Nanobody substitutions against a hagfish FAM136A-like protein

The target is FAM136A-like protein isoform X1 from the hagfish Myxine glutinosa, or possibly one domain of it. The site is a helical surface that brings the start of the chain together with a stretch much further along.

Target sequence: MANAVEMQEKVNNAVNEMLETLDKEHIRKMQARMFRCSAECCDGNKGSTQSVRQCIERCNAPLTQGHALFTAELQRFQERLQRCAIQCSDKAQDAHDLGSSKAETQTRLESCVTSCGKEHLELLPGITRRLQEAFANVPH

Starting nanobody (VHH): QVQLQESGGGLVQAGGSLRLSCAASGNTSSIRLMGWYRQAPGKEREFVAGIVRIFEFYADSVKGRFTISRDNAKNTVYLQMNSLKPEDTAVYYCAAGSGVFNFDYWGQGTQVTVSS

All structures and binding changes here are a computational model's predictions, not observations. Residues are numbered sequentially along each chain, not by an antibody scheme. Every substitution is in the binder, whose binding loops are CDR1, CDR2 and CDR3. Each design is made from, and compared with, the incumbent, the best design so far.

1. Is lysine in place of Phe55, with leucine in place of Phe101, an upgrade? No, a predicted downgrade. In the starting design, Phe55 of CDR2 rests against the target's Ala92, Thr105, Gln106 and Leu109, while Phe101 of CDR3 meets its Ala4 and Val113. The variant has no reliable pose. Losing aromatic rings from these largely nonpolar patches may be why, though neither substitution is tested alone.

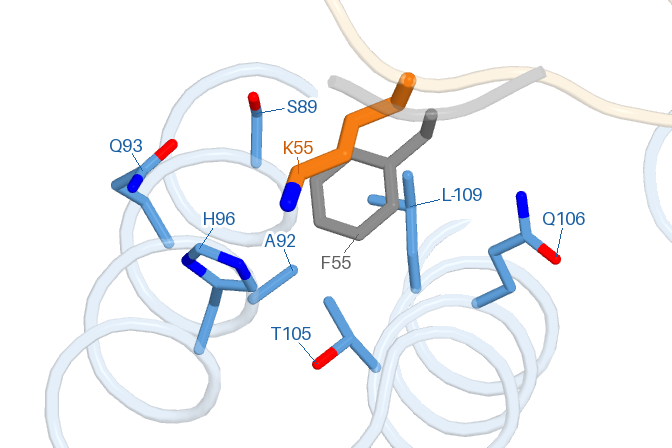
Lysine in place of Phe55 near the target's Ala92, Thr105 and Leu109, with the old side chain gray, the new one orange and target residues blue. Only one of the repeated predictions is pictured each time, with dashes for its possible hydrogen bonds; a bond that most other predictions lack is treated as absent in the text.

2. What is the binding consequence of valine in place of Phe55 and glycine in place of Val100? Reduced binding is predicted. The model cannot place this variant with confidence. Valine has less reach than the ring it replaces, and glycine leaves no side chain where Val100 of CDR3 touches the target's Ala85 and Ile86, so both patches are probably underfilled.

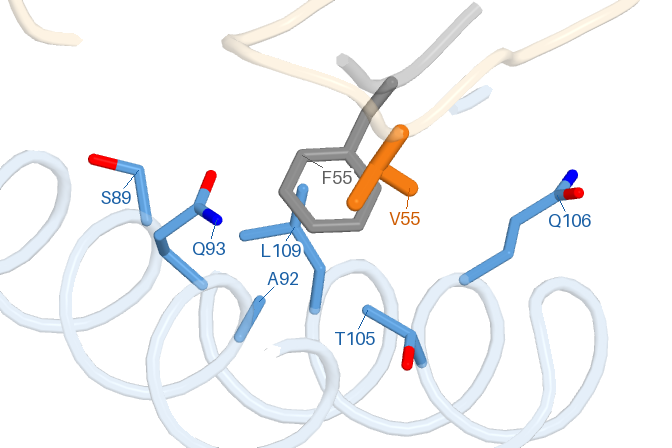
Valine in place of Phe55, with the target's Ala92, Thr105, Gln106 and Leu109.

3. Are lysine in place of Arg32, alanine in place of Glu56 and arginine in place of Ser98 bad news for binding? Yes, bad news in the prediction. Arg32 of CDR1 lies against the target's Ile86, Glu56 of CDR2 forms a salt bridge with its Lys102, and Ser98 of CDR3 grazes its Gln82. Alanine cannot keep that bridge, but without a dependable pose the cause stays open.

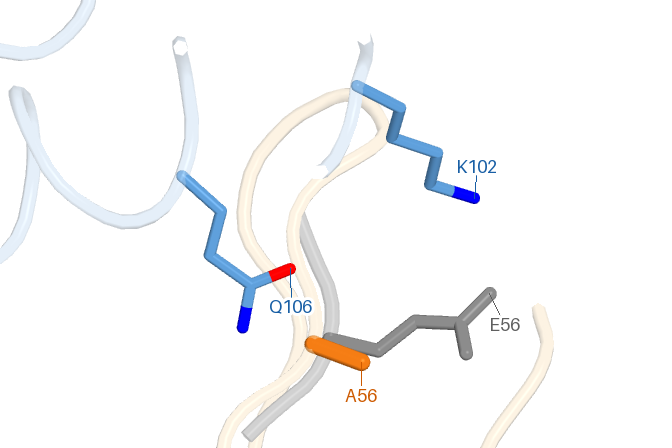
Alanine in place of Glu56, with the target's Lys102 and Gln106.

4. Lysine in place of Ala59, with tryptophan in place of Val100, would impair recognition of the target. True? Not true; predicted recognition improves, and this design becomes the incumbent. Position 100 trades the target's Ala85 and Ile86 for its Ala4, Val5 and Val113, adding hydrogen bonds to the Ala4 backbone and, through its own backbone, to Gln8. The large indole ring seems suited to bridging these helices. Lys59 of CDR2, like the alanine, makes no lasting contact here. Elsewhere, the binder's Arg32 pairs with target Asp90, and framework Tyr37 bonds to target Gln8.

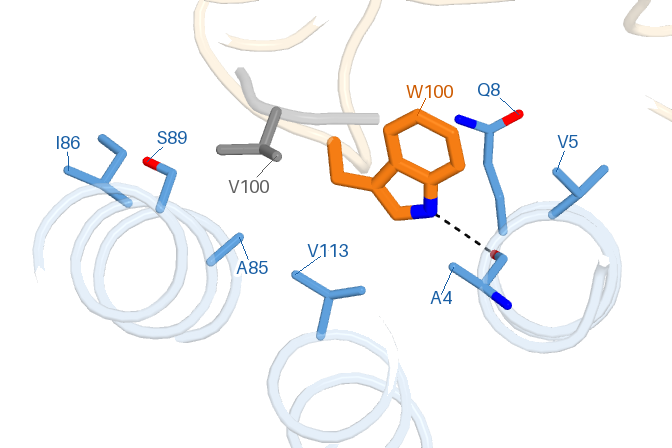
Tryptophan in place of Val100, with the target's Ala4, Val5, Gln8 and Val113.

5. With methionine in place of Phe57 and valine in place of Trp100, would the binder hold the target more firmly? No, far less firmly, the model predicts. No trustworthy pose emerges. Valine gives up the tryptophan's reach and ring hydrogen bond, while flexible methionine replaces a CDR2 ring lying on the target's Ala4, Leu109 and Glu110. Either could contribute.

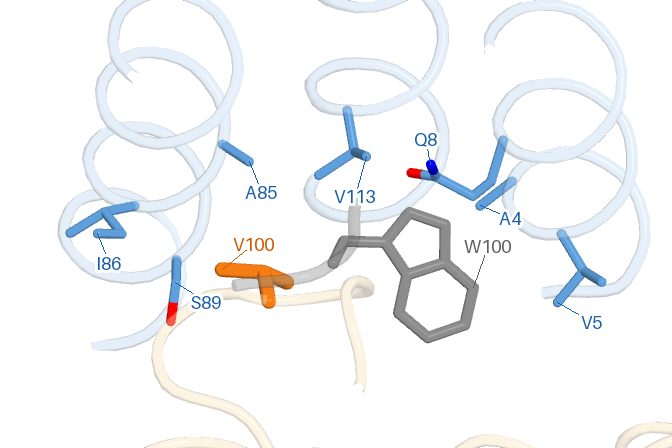
Valine in place of Trp100, with the target's Ala4, Gln8, Ala85 and Val113.

6. Might asparagine in place of Arg53, with phenylalanine in place of Asn102, be expected to weaken binding? No; predicted binding is far better, making this the incumbent. In CDR3, Asn102 only brushes the target's Gln82, whereas Phe102 nestles among its Val11, Gln78, Leu81 and Gln82. The binder's backbone from Gly99 to Phe102 now hydrogen-bonds to that Gln82. In CDR2, Asn53 exchanges the arginine's salt bridge to target Asp90 for a hydrogen bond to Gln93. Burying the new ring plausibly anchors CDR3, though the substitutions arrive together.

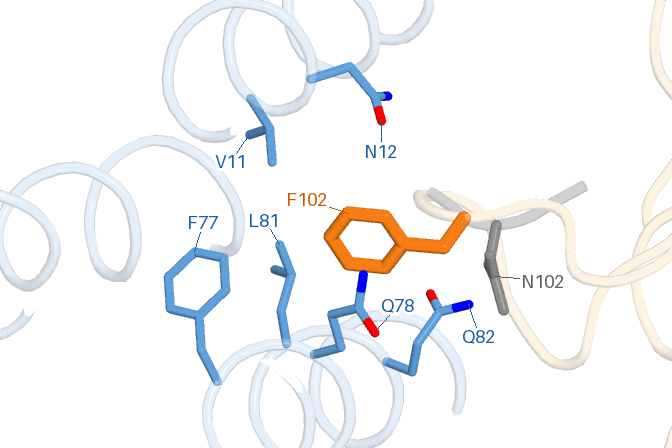
Phenylalanine in place of Asn102, with the target's Val11, Gln78, Leu81 and Gln82.

7. Is arginine in place of Phe57, with alanine in place of Lys59, an upgrade? No, a large predicted downgrade. In this incumbent, Lys59 has a salt bridge to the target's Glu9, which alanine cannot make, and Phe57 still covers target Ala4, Leu109 and Glu110. The variant's pose is uncertain, so the loss cannot be pinned on either substitution.

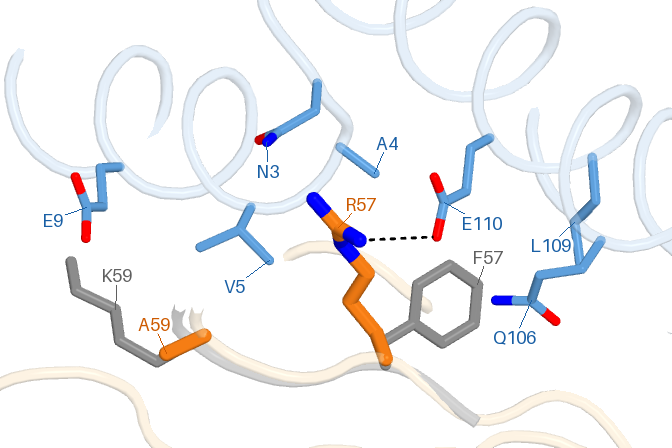
Arginine in place of Phe57 and alanine in place of Lys59, with the target's Ala4, Glu9 and Glu110.

8. How does binding respond to lysine in place of Arg32, leucine in place of Phe55 and isoleucine in place of Trp100? Predicted binding falls sharply. No convincing pose remains. Lysine keeps the charge that faces the target's Asp90, and the other replacements stay hydrophobic, but both are smaller than the rings they replace. Size and shape may matter as much as greasiness.

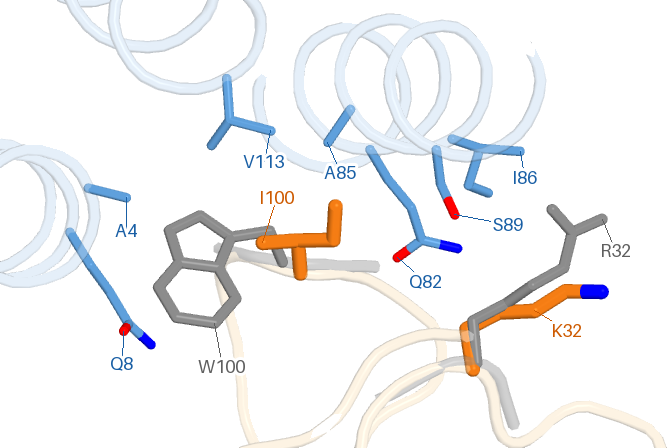
Isoleucine in place of Trp100 and lysine in place of Arg32, with the target's Ala4, Gln8, Ile86 and Val113.

9. Is serine in place of both Val52 and Trp100 bad news? Yes, very bad news for predicted binding. The model finds no secure placement. Val52 of CDR2 only skims the target's Ser89, so the likelier cause is position 100, where a small polar side chain cannot cover target Ala4, Val5 and Val113.

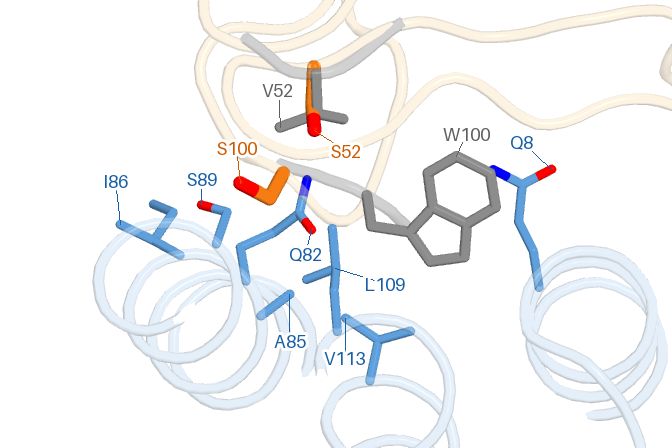
Serine in place of Trp100 and Val52, laid onto the earlier design's pose, with the target's Gln8, Ser89 and Val113.

10. Leucine in place of Phe57, with glutamine in place of Phe101, would impair recognition. True? True, predicted recognition is severely impaired. Phe101 now sits among the target's Met7, Gln8, Val11, Leu81, Ala85, Val113 and Gly117. Polar glutamine probably suits this mostly nonpolar pocket badly, but the pose is unresolved and Leu57 may share the blame.

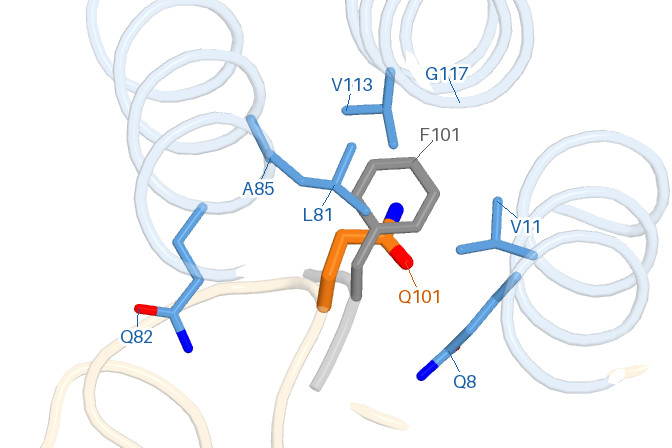
Glutamine in place of Phe101, with the target's Val11, Leu81, Ala85 and Val113.

11. Would valine in place of Phe55 and tyrosine in place of Phe57 give a firmer hold? No, a much looser one is predicted. Tyrosine keeps the ring beside the target's Leu109 and Glu110, adding only a hydroxyl, yet no credible pose results. Suspicion falls on Val55, which, as in design 2, is probably too short to span target Ala92 and Leu109.

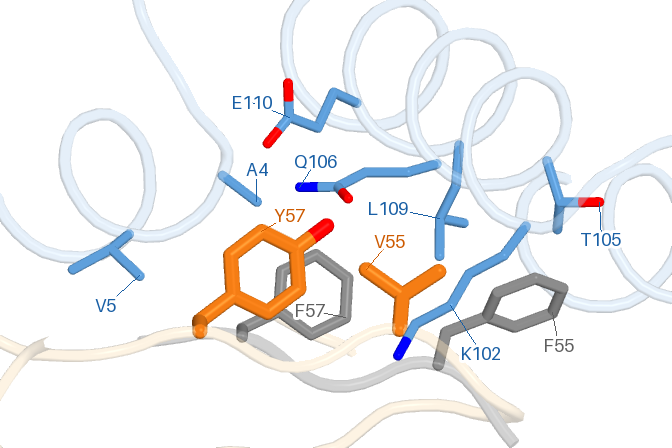
Valine in place of Phe55 and tyrosine in place of Phe57, with the target's Thr105, Leu109 and Glu110.

12. Might glutamate in place of Phe57, with asparagine in place of Phe102, be expected to weaken binding? Yes, much poorer binding is expected. Glutamate could repel the target's Glu110, and asparagine removes the ring from its Val11 and Leu81. Both explanations are inferences, since the variant cannot be placed reliably.

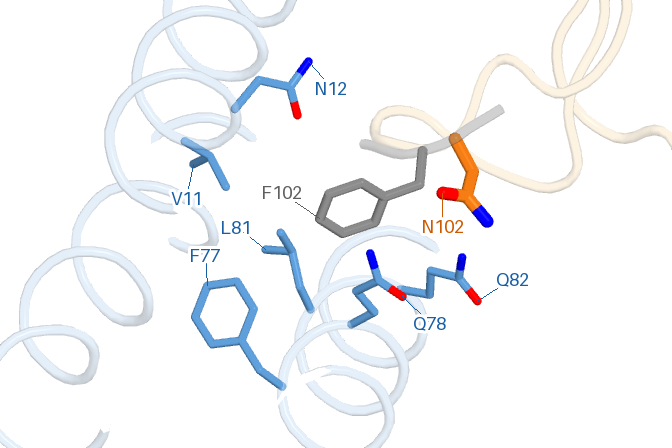
Asparagine in place of Phe102, with the target's Val11, Gln78 and Leu81.

13. Do histidine in place of Ile54, methionine in place of Phe55 and tyrosine in place of Phe102 amount to an upgrade? No, a steep predicted downgrade. Ile54 of CDR2 leans on the target's His96, so this design disturbs neighboring CDR2 contacts while bringing a hydroxyl to the patch around target Leu81. The pose is too uncertain to tell which matters.

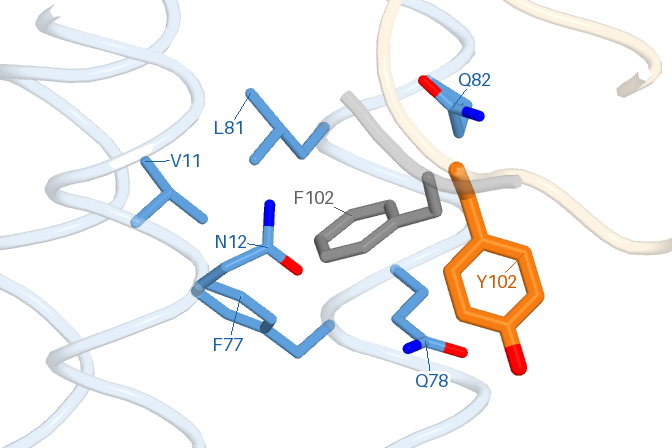
Tyrosine in place of Phe102, laid onto the earlier design's pose, with the target's Val11, Phe77 and Leu81.

14. What follows from threonine in place of Ser98 and asparagine in place of Phe102? Greatly reduced binding is predicted. Thr98 loses only glancing contacts, but Asn102 merely grazes the target's Gln82, leaving its Val11, Gln78 and Leu81 behind. The binder's Gly99 and Trp100 also lose hydrogen bonds, to target Gln82 and Ala4 respectively. This supports the idea that Phe102 steadies the whole loop.

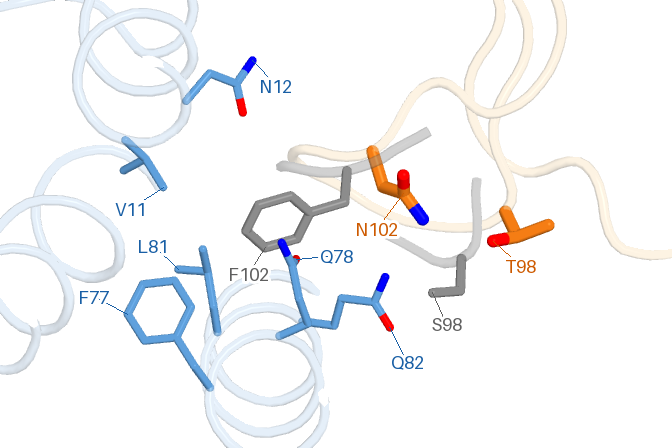
Asparagine in place of Phe102 and threonine in place of Ser98, with the target's Val11, Leu81 and Gln82.

15. Are glutamate in place of Leu33, phenylalanine in place of Tyr58 and aspartate in place of Gly99 bad news? No, neither good nor bad in the prediction, and the incumbent stays. Position 33 in CDR1 loses a faint touch on the target's Gln8, and position 58 in CDR2 keeps one on its Val5. Asp99 rests against target Gln82, which loses its hydrogen bonds to the CDR3 backbone but gains one from the binder's Ser98. Those particular bonds appear replaceable.

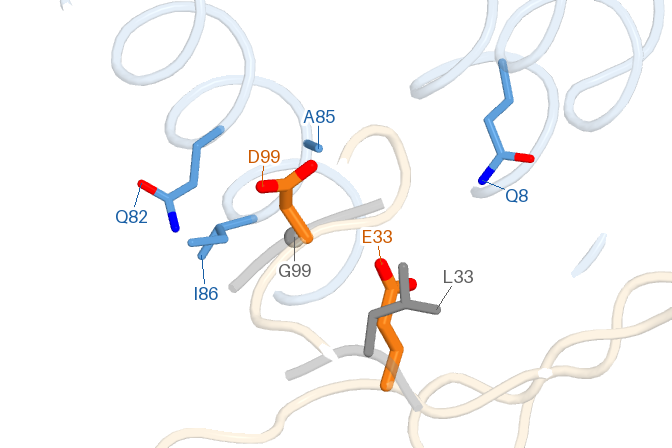
Aspartate in place of Gly99 and glutamate in place of Leu33, with the target's Gln8 and Gln82.

16. Threonine in place of Val52, histidine in place of Glu56 and methionine in place of Trp100 would impair recognition. True? True, according to the prediction. Met100 still reaches the target's Val5, Gln8 and Val113 but loses Ala4, having no ring nitrogen to donate a hydrogen bond. His56 keeps a backbone bond to target Gln106 but not the salt bridge to its Lys102, and Thr52 makes no stable contact. Framework Glu46 also nears the like-charged target Glu9. Several of these costs may add up.

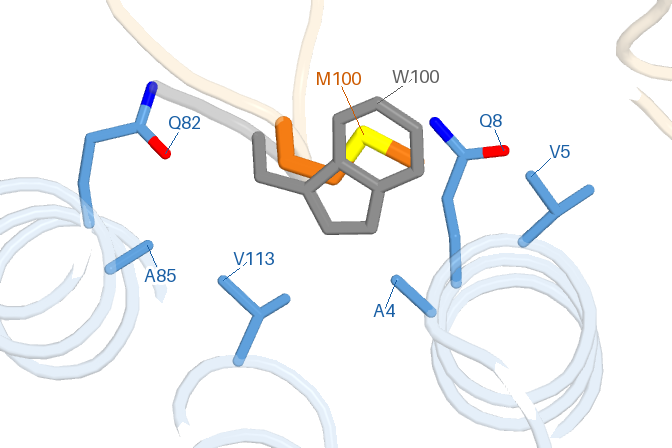
Methionine in place of Trp100, with the target's Ala4, Val5, Gln8 and Val113.

17. With alanine in place of Arg32, glutamate in place of Val52 and arginine in place of Phe57, would the binder hold more firmly? Yes, more firmly in the model, and this becomes the incumbent. Glu52 turns a glancing touch on the target's Ser89 into a hydrogen bond. Arg57 gives up target Leu109 but still lies along Ala4 and Glu110, forming a salt bridge with the latter. These gains apparently outweigh losing position 32's contacts with target Ile86 and Asp90, and the Lys59 bridge to target Glu9. Arg57 also appears in the much weaker design 7, so its value seems to depend on the accompanying substitutions.

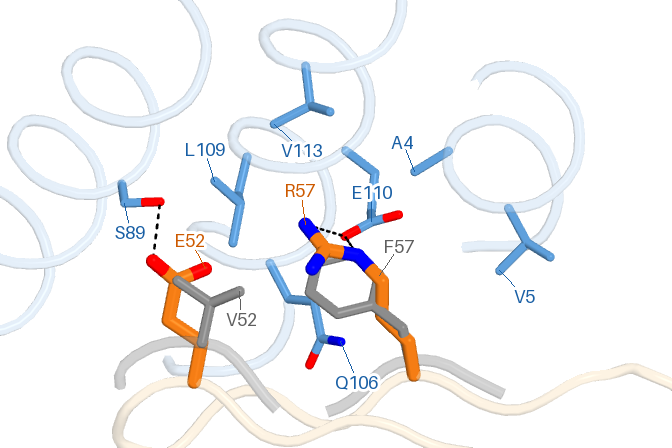
Arginine in place of Phe57 and glutamate in place of Val52, with the target's Ala4, Ser89 and Glu110.

18. Might glutamate in place of Ile54, with proline in place of Trp100, be expected to weaken binding? Yes, far poorer binding is expected. Glu54 keeps contact with the target's His96 and a backbone bond to its Lys102, though it no longer packs against that lysine. Pro100 touches only target Ala85 and Val113, abandoning Ala4, Val5 and Gln8. Small, rigid and lacking a backbone NH, proline is the likelier cause.

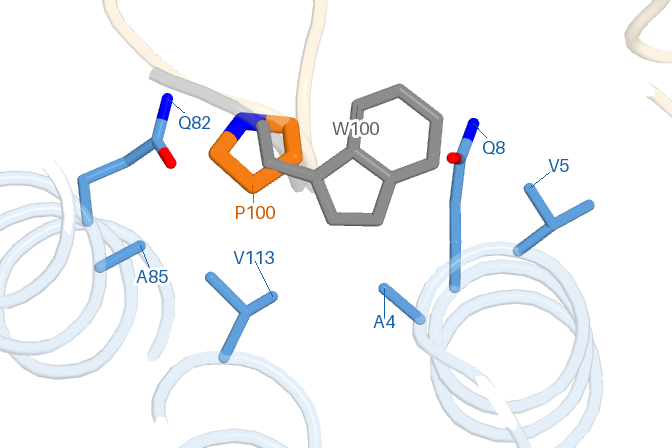
Proline in place of Trp100, with the target's Ala4, Gln8, Ala85 and Val113.

The best overall is design 17, which carries forward the substitutions of designs 4 and 6. It has a confidently modelled interface and is predicted to bind far better than the start.

Its sequence: QVQLQESGGGLVQAGGSLRLSCAASGNTSSIALMGWYRQAPGKEREFVAGIENIFERYKDSVKGRFTISRDNAKNTVYLQMNSLKPEDTAVYYCAAGSGWFFFDYWGQGTQVTVSS

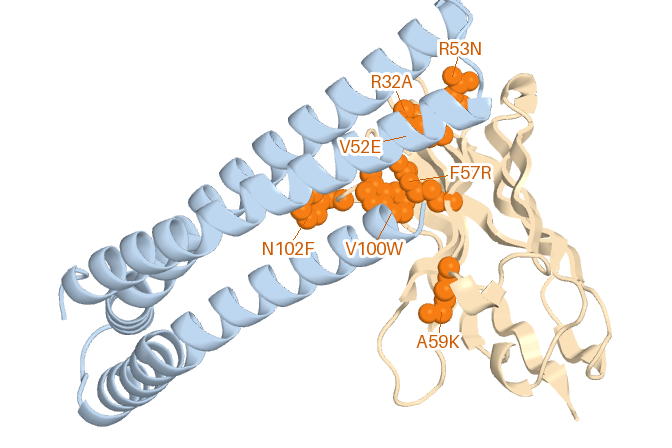
The whole final complex, with the target pale blue, the binder pale orange and side chains that differ from the start as orange spheres.

For this target, the predictions favor a run of aromatic side chains in CDR3: Trp100 across the target's Ala4, Val5, Gln8 and Val113, Phe101 in the pocket lined by its Met7, Val11, Leu81 and Ala85, and Phe102 beside its Gln78, Leu81 and Gln82. In CDR2, they favor Phe55 against target Ala92 and Leu109, and Ile54 against target His96.

Around this core, they favor matched polar partners: the binder's Glu52 for target Ser89, Asn53 for Gln93, Tyr37 for Gln8 and, in the right company, Arg57 for Glu110. Binder positions 33, 58 and 99 appear more tolerant. The predictions argue against smaller or more polar replacements at 55, 100, 101 and 102, and perhaps against an acid at 57. Because every design combines substitutions, these preferences are inferred from the overall pattern.